The target is an anti-sigma-factor antagonist from Acidothermus.

Target sequence: MTTMTADSLGSVSTTVLADGIVVRLGGSLDAASLPELRAALLTERPEGRDDVLVDASRVTEVHERALAILVAAVSWAEQTGGRLQFAAMSPALAETARYFAVHDLLPLLPGPGGRAERAALTVAGDGC

Starting minibinder sequence: MEKRKLRILVQDIKTKKIEIYEAEVNGNPSSPPEFKLEKISYYVLLAQYDGKAIYVGFVKDYKTLQKLVKEIYEDYIKNR

The predicted pose of the binder on its target:
């Protein structure tokens, strides 16, 4: 019985939108994943500015070089007039980012929870 | 061959400072960069040649950073 499944293999998929892209990451992001990660996240785009949203909720393991690509991609997007943000991070990604002290460099998008929290604060906090 | 440029991004993890360096094949600039980063720090290095990432990694000290950048510059700009 093999221990590998489709979910354990590294995966990178890209969906192109009108004004940005969504990159979905899953499985073990290791040396085999690096070419796809670089292509998805570090390719210079003709428009010179793209918003990138990364869904990393299904990442089960991230190796050091893959983490470096994520950090570099955030910084590169900022320096080229774009923005890269995470819609979600798996616990494995978050823990590895903390271990390498780069968790502050991986921005999370304030999603539905953020809107709900803001709305709740408006109702209760505005009453203050 | 208009896209024969080397681009190097270095981010200091402690200070979050980012520096970018660009060089063209045919010698502009003719030597590798000297970064204005803290010399006791930790970095992420991205190098792109012709729009493609050719190096991405964490670099644990300034001497190693200088050595890597010099090697990349020589491989892609001077020794081609």
């Amino acid at each position: 019985m093999t221990t590998m499944t489709a979910d354990s293999l590294g995966s990178v998929s890209t969906t192109v939108l009108a004004d940005g892209i969504v990159v979905r990451l899953g499985g073990s992001l290791d040396a085999a994943s690096l070419p796809e990660l670089r292509a998805a996240l570090l390719t210079e785009r003709p428009e010179g500015r793209d918003d990138v949203l990364v869904d990393a909720s299904r990442v089960t393991e991230v190796h050091e070089r893959a983490l470096a690509i994520l950090v570099a991609a955030v910084s590169w997007a900022e320096q080229t007039g774009g923005r890269l943000q995470f819609a979600a991070m798996s616990p494995a990604l978050a823990e590895t980012a903390r271990y390498f002290a780069v968790h502050d460099l991986l921005p999370l998008l304030p999603g539905p929870g953020g809107r709900a929290e803001r709305a709740a604060l408006t109702v209760a906090g505005d009453g203050c | 061959m208009e896209k024969r440029k080397l681009r190097i991004l270095v981010q200091d993890i402690k200070t979050k400072k980012i520096e970018i360096y660009e060089a063209e094949v045919n010698g502009n600039p003719s030597s590798p960069p000297e970064f204005k980063l803290e010399k006791i720090s930790y970095y992420v290095l991205l190098a792109q040649y012709d729009g493609k990432a050719i190096y991405v990694g964490f670099v644990k000290d300034y001497k190693t950073l200088q050595k890597l950048v010099k090697e990349i510059y020589e491989d892609y700009i001077k020794n081609r």

All structures and outcomes here are computed, with each effect on binding judged by a model and none measured.

The first mutant is L46Q/Q48M/A53Y/V56M, on the binder's third and fourth strands. L46 packs against the target's L42, A72 and W76, while Q48 hydrogen-bonds to the L42 backbone and touches W76. A53 rests on the target's R38 and L42, and V56 on its A68 and I69. The mutant ranks far lower than the starting design, which remains the incumbent. The model cannot place it reliably. Lost hydrophobic packing at 46 or crowding at 53 and 56 could be responsible, but the swaps cannot be separated.

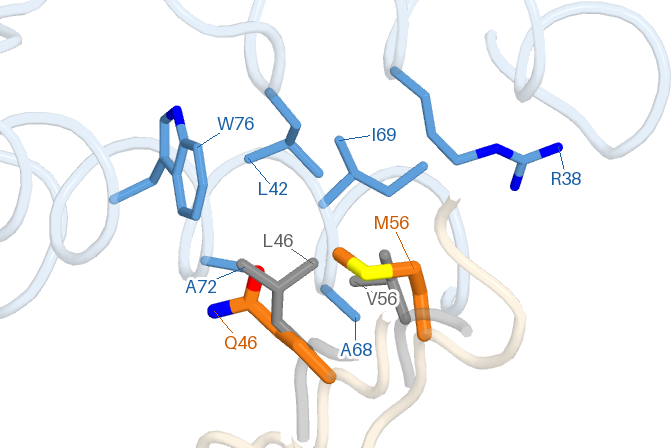
V56M and L46Q near target residues L42, A68, I69, A72 and W76, with old side chains in gray, new ones in orange and the target's residues in blue. These views use one predicted model apiece and draw its polar contacts as dashes; only those that persist from model to model count as bonds in the text.

V56I adds a single carbon to the valine that sits on the target's A68 and I69. It is predicted to impair binding severely, and no dependable complex emerges. Isoleucine keeps valine's hydrophobicity and beta branching, so the likely problem is space: the fit against this helix may be too close for even one more carbon.

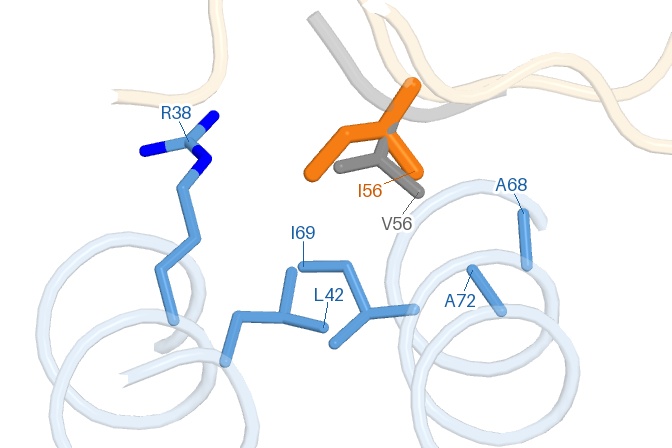
V56I beside target residues A68, I69 and A72.

L9Q/I18A/V44K/Y55F changes one residue on each binder strand. L9 packs on the target's S75 and W76, I18 on S75 and Q79, and V44 on A68, V71 and A72, while Y55 only grazes R65. This mutant ranks far below the incumbent and has no clear docking position. A charged lysine facing small nonpolar residues is a plausible cause, though the changes at 9 and 18 also remove hydrophobic surface.

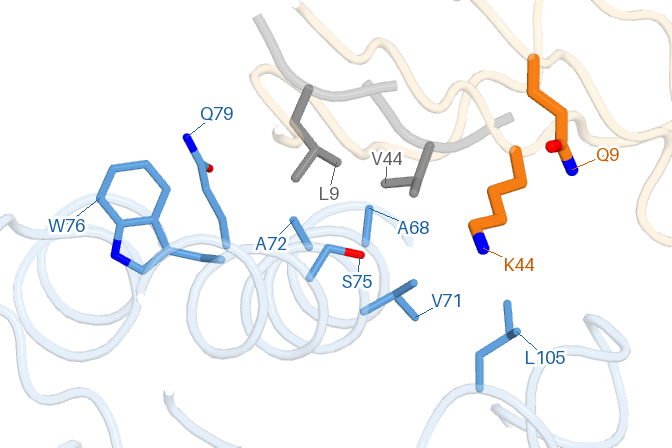
V44K and L9Q with target residues A68, V71, A72, S75 and W76.

V44P replaces the third-strand valine that covers the target's A68, V71 and A72. The mutant ranks much lower, with its placement left uncertain. Proline lacks a backbone amide hydrogen and suits beta strands poorly, so it may distort the sheet as well as give up valine's fit against the helix.

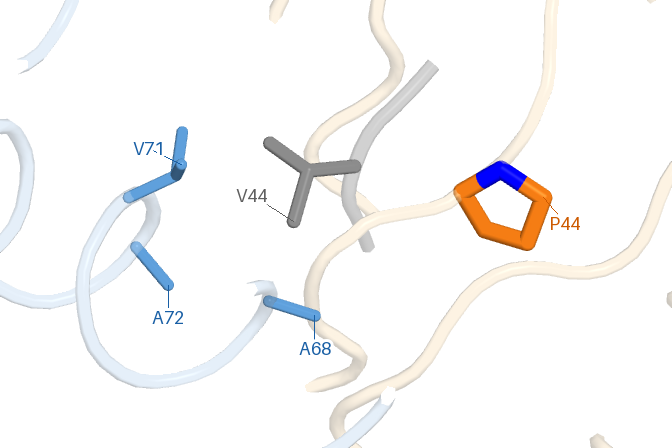
V44P facing target residues A68, V71 and A72.

F58V shrinks a fourth-strand residue whose ring lies among the target's E64, L67, A68, F100 and V102. The swap is predicted to impair binding heavily, and the model finds no convincing arrangement for the pair. Valine is still hydrophobic but probably cannot reach across this patch, which suggests that the ring's size and shape matter.

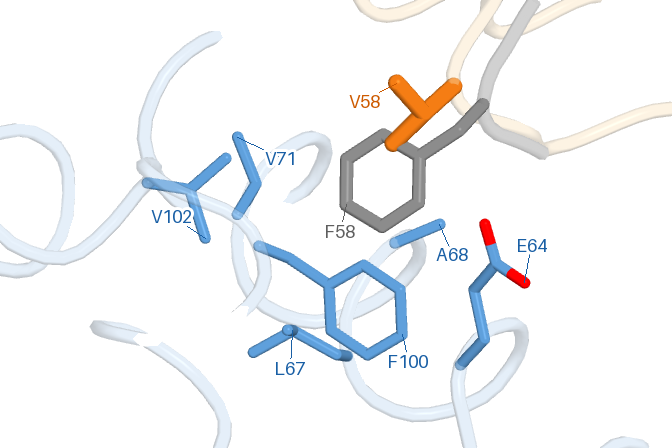
F58V among target residues E64, L67, A68, F100 and V102.

V56F/G57V enlarges two neighbors on the fourth strand. V56 packs on the target's A68 and I69, and G57 just brushes R65 and A68. The pair ranks far lower than the incumbent and yields no trustworthy complex. A phenyl ring at 56 would be expected to crowd a site that already disfavors isoleucine, so the result says little about position 57.

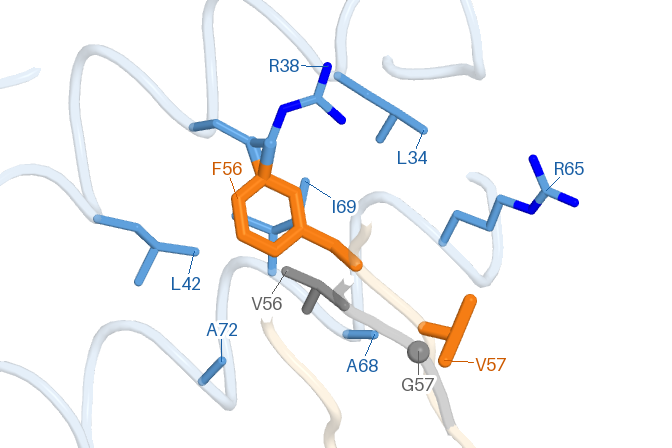
V56F and G57V near target residues R65, A68 and I69.

L9F/G51A alters the first-strand leucine that packs on the target's S75 and W76, along with a loop glycine lying lightly against its L42, T43 and E44. The mutant ranks much lower. In the modelled complex, F9 packs on the target's S75 and Q79 but not W76, and A51 only skims L42. Losing the tryptophan contact may be costly, or the loop may need glycine's flexibility; neither swap is tested alone.

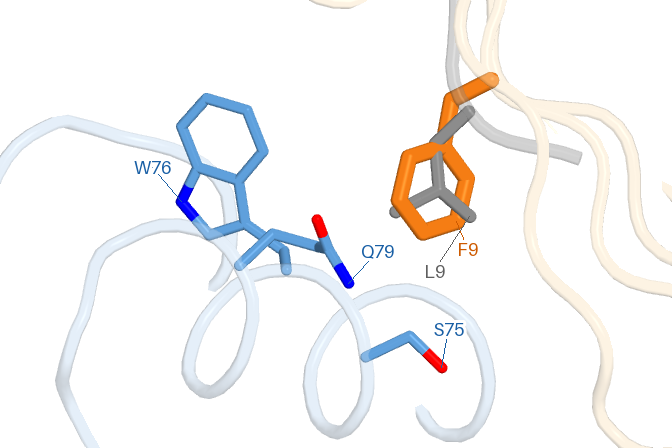
L9F beside target residues S75, W76 and Q79.

V56K puts a long, charged side chain where valine meets the target's A68 and I69. Binding is predicted to be greatly impaired, and the binder has no well-defined position. Burying a charge against nonpolar residues is generally unfavorable, and as with isoleucine, there may simply be too little room.

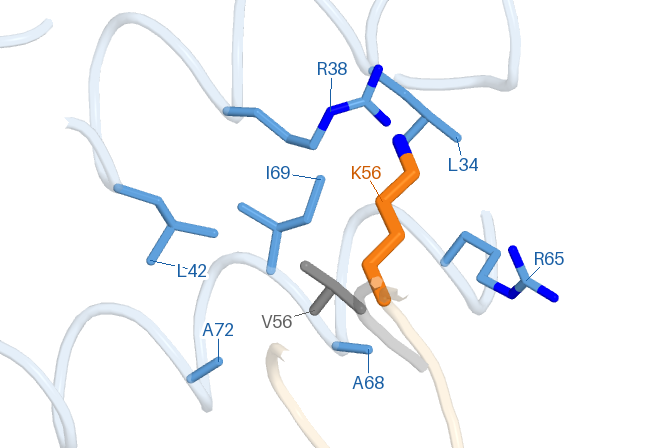
V56K, laid onto the incumbent's pose, with target residues R38, L42, A68 and I69.

In I18M/I20R/G51D/G57I, two swaps fall on the second strand, where I18 packs on the target's S75 and Q79, and I20 on Q79. The others replace glycines that make glancing contact, G51 with the target's L42, T43 and E44, and G57 with R65 and A68. The combination ranks far lower, without a reliable docked structure. Aspartate at 51 could be repelled by the target's E44, and the second strand loses two good sheet-forming residues, but no single cause can be assigned.

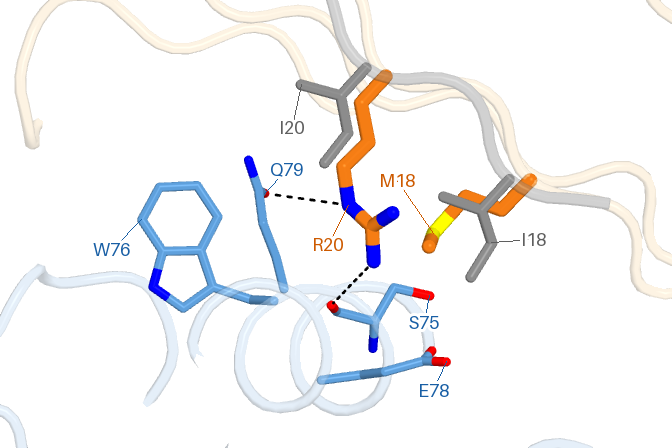
I18M and I20R near target residues S75, W76, E78 and Q79.

I18Y/F58L puts a ring in place of the isoleucine on the target's S75 and Q79, and removes the ring that contacts its E64, L67, A68, F100 and V102. The mutant falls far lower in rank, and its binding mode is unresolved. Leucine may underfill the site at 58, as valine seems to, although the bulkier residue at 18 could also contribute.

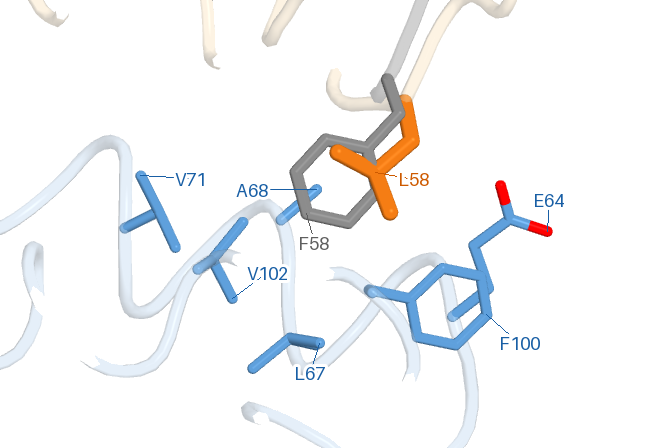
F58L among target residues E64, L67, A68, F100 and V102.

I18Q/A53W/G57S/F58W comes next. In the incumbent, I18 lies on the target's S75 and Q79, A53 on R38 and L42, and F58 on the patch around L67 and F100, while G57 hardly reaches R65 and A68. These swaps are predicted to impair binding sharply, leaving no credible pose. Tryptophan may be too large at 53, at 58 or at both, but the other changes blur that reading.

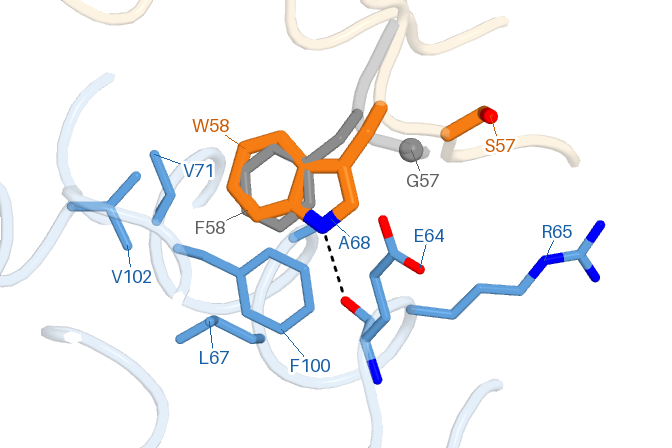
F58W and G57S with target residues E64, R65, L67, A68, F100 and V102.

Q48R changes the third-strand glutamine that hydrogen-bonds to the backbone of the target's L42 and packs on W76. It ranks higher and becomes the incumbent. R48 makes the same contacts, so the partners alone do not explain the gain. Arginine may be a stronger donor to the backbone carbonyl, or its long, flat-ended side chain may lie better against the tryptophan.

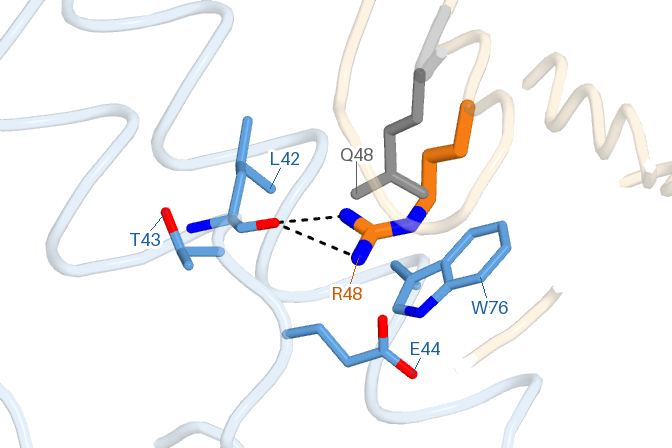
Q48R beside target residues L42, T43, E44 and W76.

I20L/E24T/G57E/D75E is built on the Q48R design. The binder's I20 packs on the target's Q79 and G57 grazes A68, while the binder's E24, on the second strand, and D75, in the helix, have no lasting contact with the target. The mutant is predicted to improve binding, and all four swaps are carried forward. E57 packs against the target's R65 and forms a salt bridge with it. L20 leaves Q79 and only brushes W76, the binder's T24 and E75 make no steady contact, and its unchanged I13 gains packing on the target's L105. The new charge pair is the most evident explanation, although it is not isolated. Position 57 can clearly accommodate a side chain.

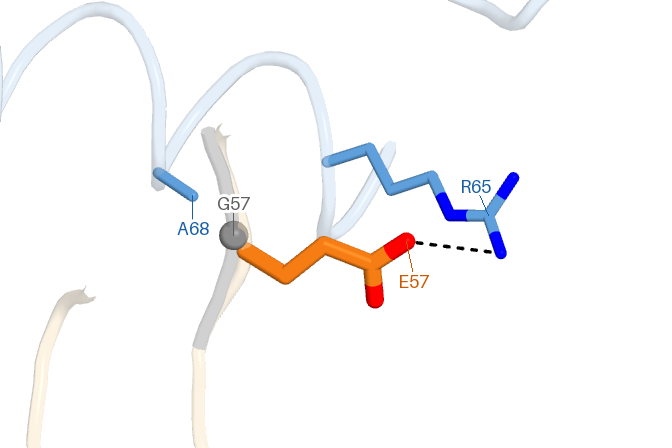
G57E with target residues R65 and A68.

A53G removes the fourth-strand methyl group that packs on the target's L42. The mutant ranks far lower, and the incumbent stands. G53 makes only faint contact with the target's R38 and L42, and other contacts shift. The binder's Y42 trades its hydrogen bond to the target's F100 backbone for packing on that residue, and E57 stops packing on R65. Meanwhile the binder's L20 settles on the target's W76, and G51 gains a backbone hydrogen bond with E44. The methyl probably helps seat the sheet, and glycine may also loosen the strand.

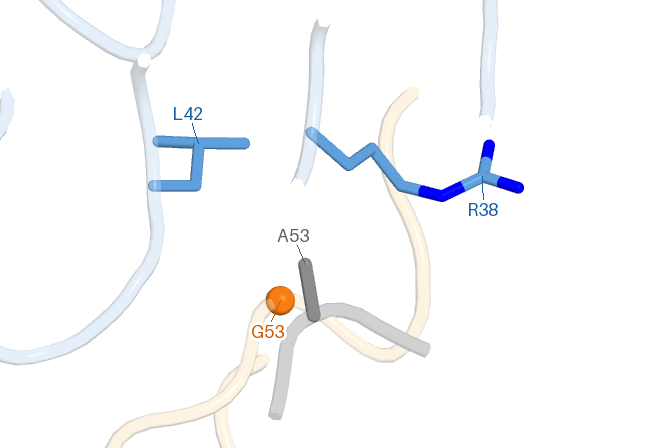
A53G near target residues R38 and L42.

Y42R/K52E changes the binder's loop residue Y42, which hydrogen-bonds to the backbone of the target's F100, and the fourth-strand K52, which has no persistent target contact. This mutant ranks higher and takes over as the incumbent. R42 preserves the hydrogen bond, and E52 likewise makes no steady contact. Arginine may suit the backbone carbonyl better, or the altered charges may help indirectly, but the contacts do not settle why the pair does better.

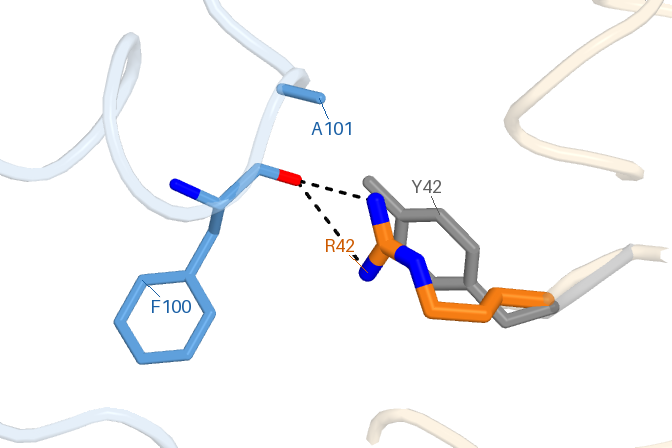
Y42R beside target residues F100 and A101.

V44H/L46F/V56T/F58Y changes the middle of the binder's sheet. V44 packs on the target's V71 and A72, L46 on L42, A72 and W76, V56 on A68 and I69, and F58 on E64, L67, A68, V71 and V102. The mutant is predicted to impair binding drastically and cannot be docked with confidence. Each swap adds bulk, polarity or both to a mostly nonpolar contact, so any of them could be at fault.

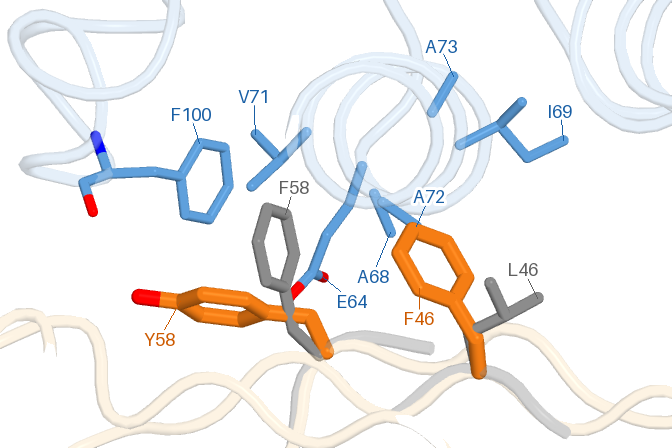
F58Y and L46F, laid onto the incumbent's pose, with target residues E64, A68, V71, A72 and F100.

The best design overall is the Y42R/K52E mutant, which carries I20L/E24T/Y42R/Q48R/K52E/G57E/D75E relative to the start. It ranks far higher than the starting design, and its interface is predicted with confidence.

Final sequence: MEKRKLRILVQDIKTKKIELYEATVNGNPSSPPEFKLEKISRYVLLARYDGEAIYVEFVKDYKTLQKLVKEIYEEYIKNR

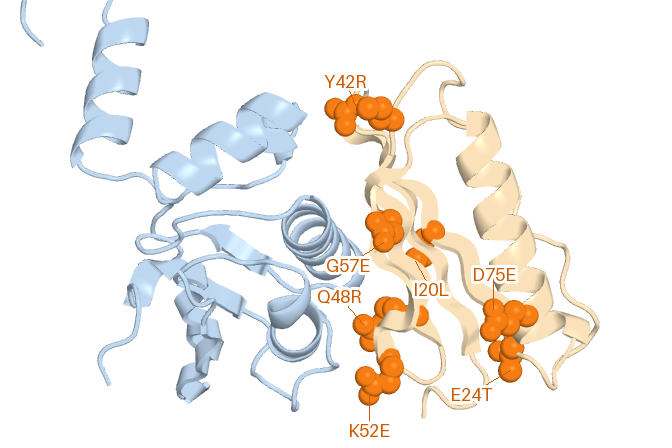
The whole final complex, with the target in pale blue, the binder in pale orange and the side chains that differ from the start as orange spheres.

Against this target, the predictions favor a sheet whose nonpolar side chains closely fit the helical surface around the target's A68, V71, A72 and W76. On the binder, that means valine at 44 and 56, phenylalanine at 58 reaching toward the target's L67 and V102, and alanine at 53 against its L42, each supported by a single swap. The binder's L9, I18 and L46 are also best kept, though they are changed only in combinations. Its R7, Q11, I13 and K16 are untested, and extend the interface over the target's S75, W76, V102 and L105.

The favored changes involve polar contacts around this core. Arginine at binder position 48 hydrogen-bonds to the target's L42 backbone. With less certain individual credit, arginine at 42 does the same with the target's F100, and glutamate at 57 pairs with its R65. The predictions argue against extra bulk or charge at binder position 56, proline at 44, glycine at 53 and a small side chain at 58, and they give no support to adding polar groups or larger rings within the nonpolar core.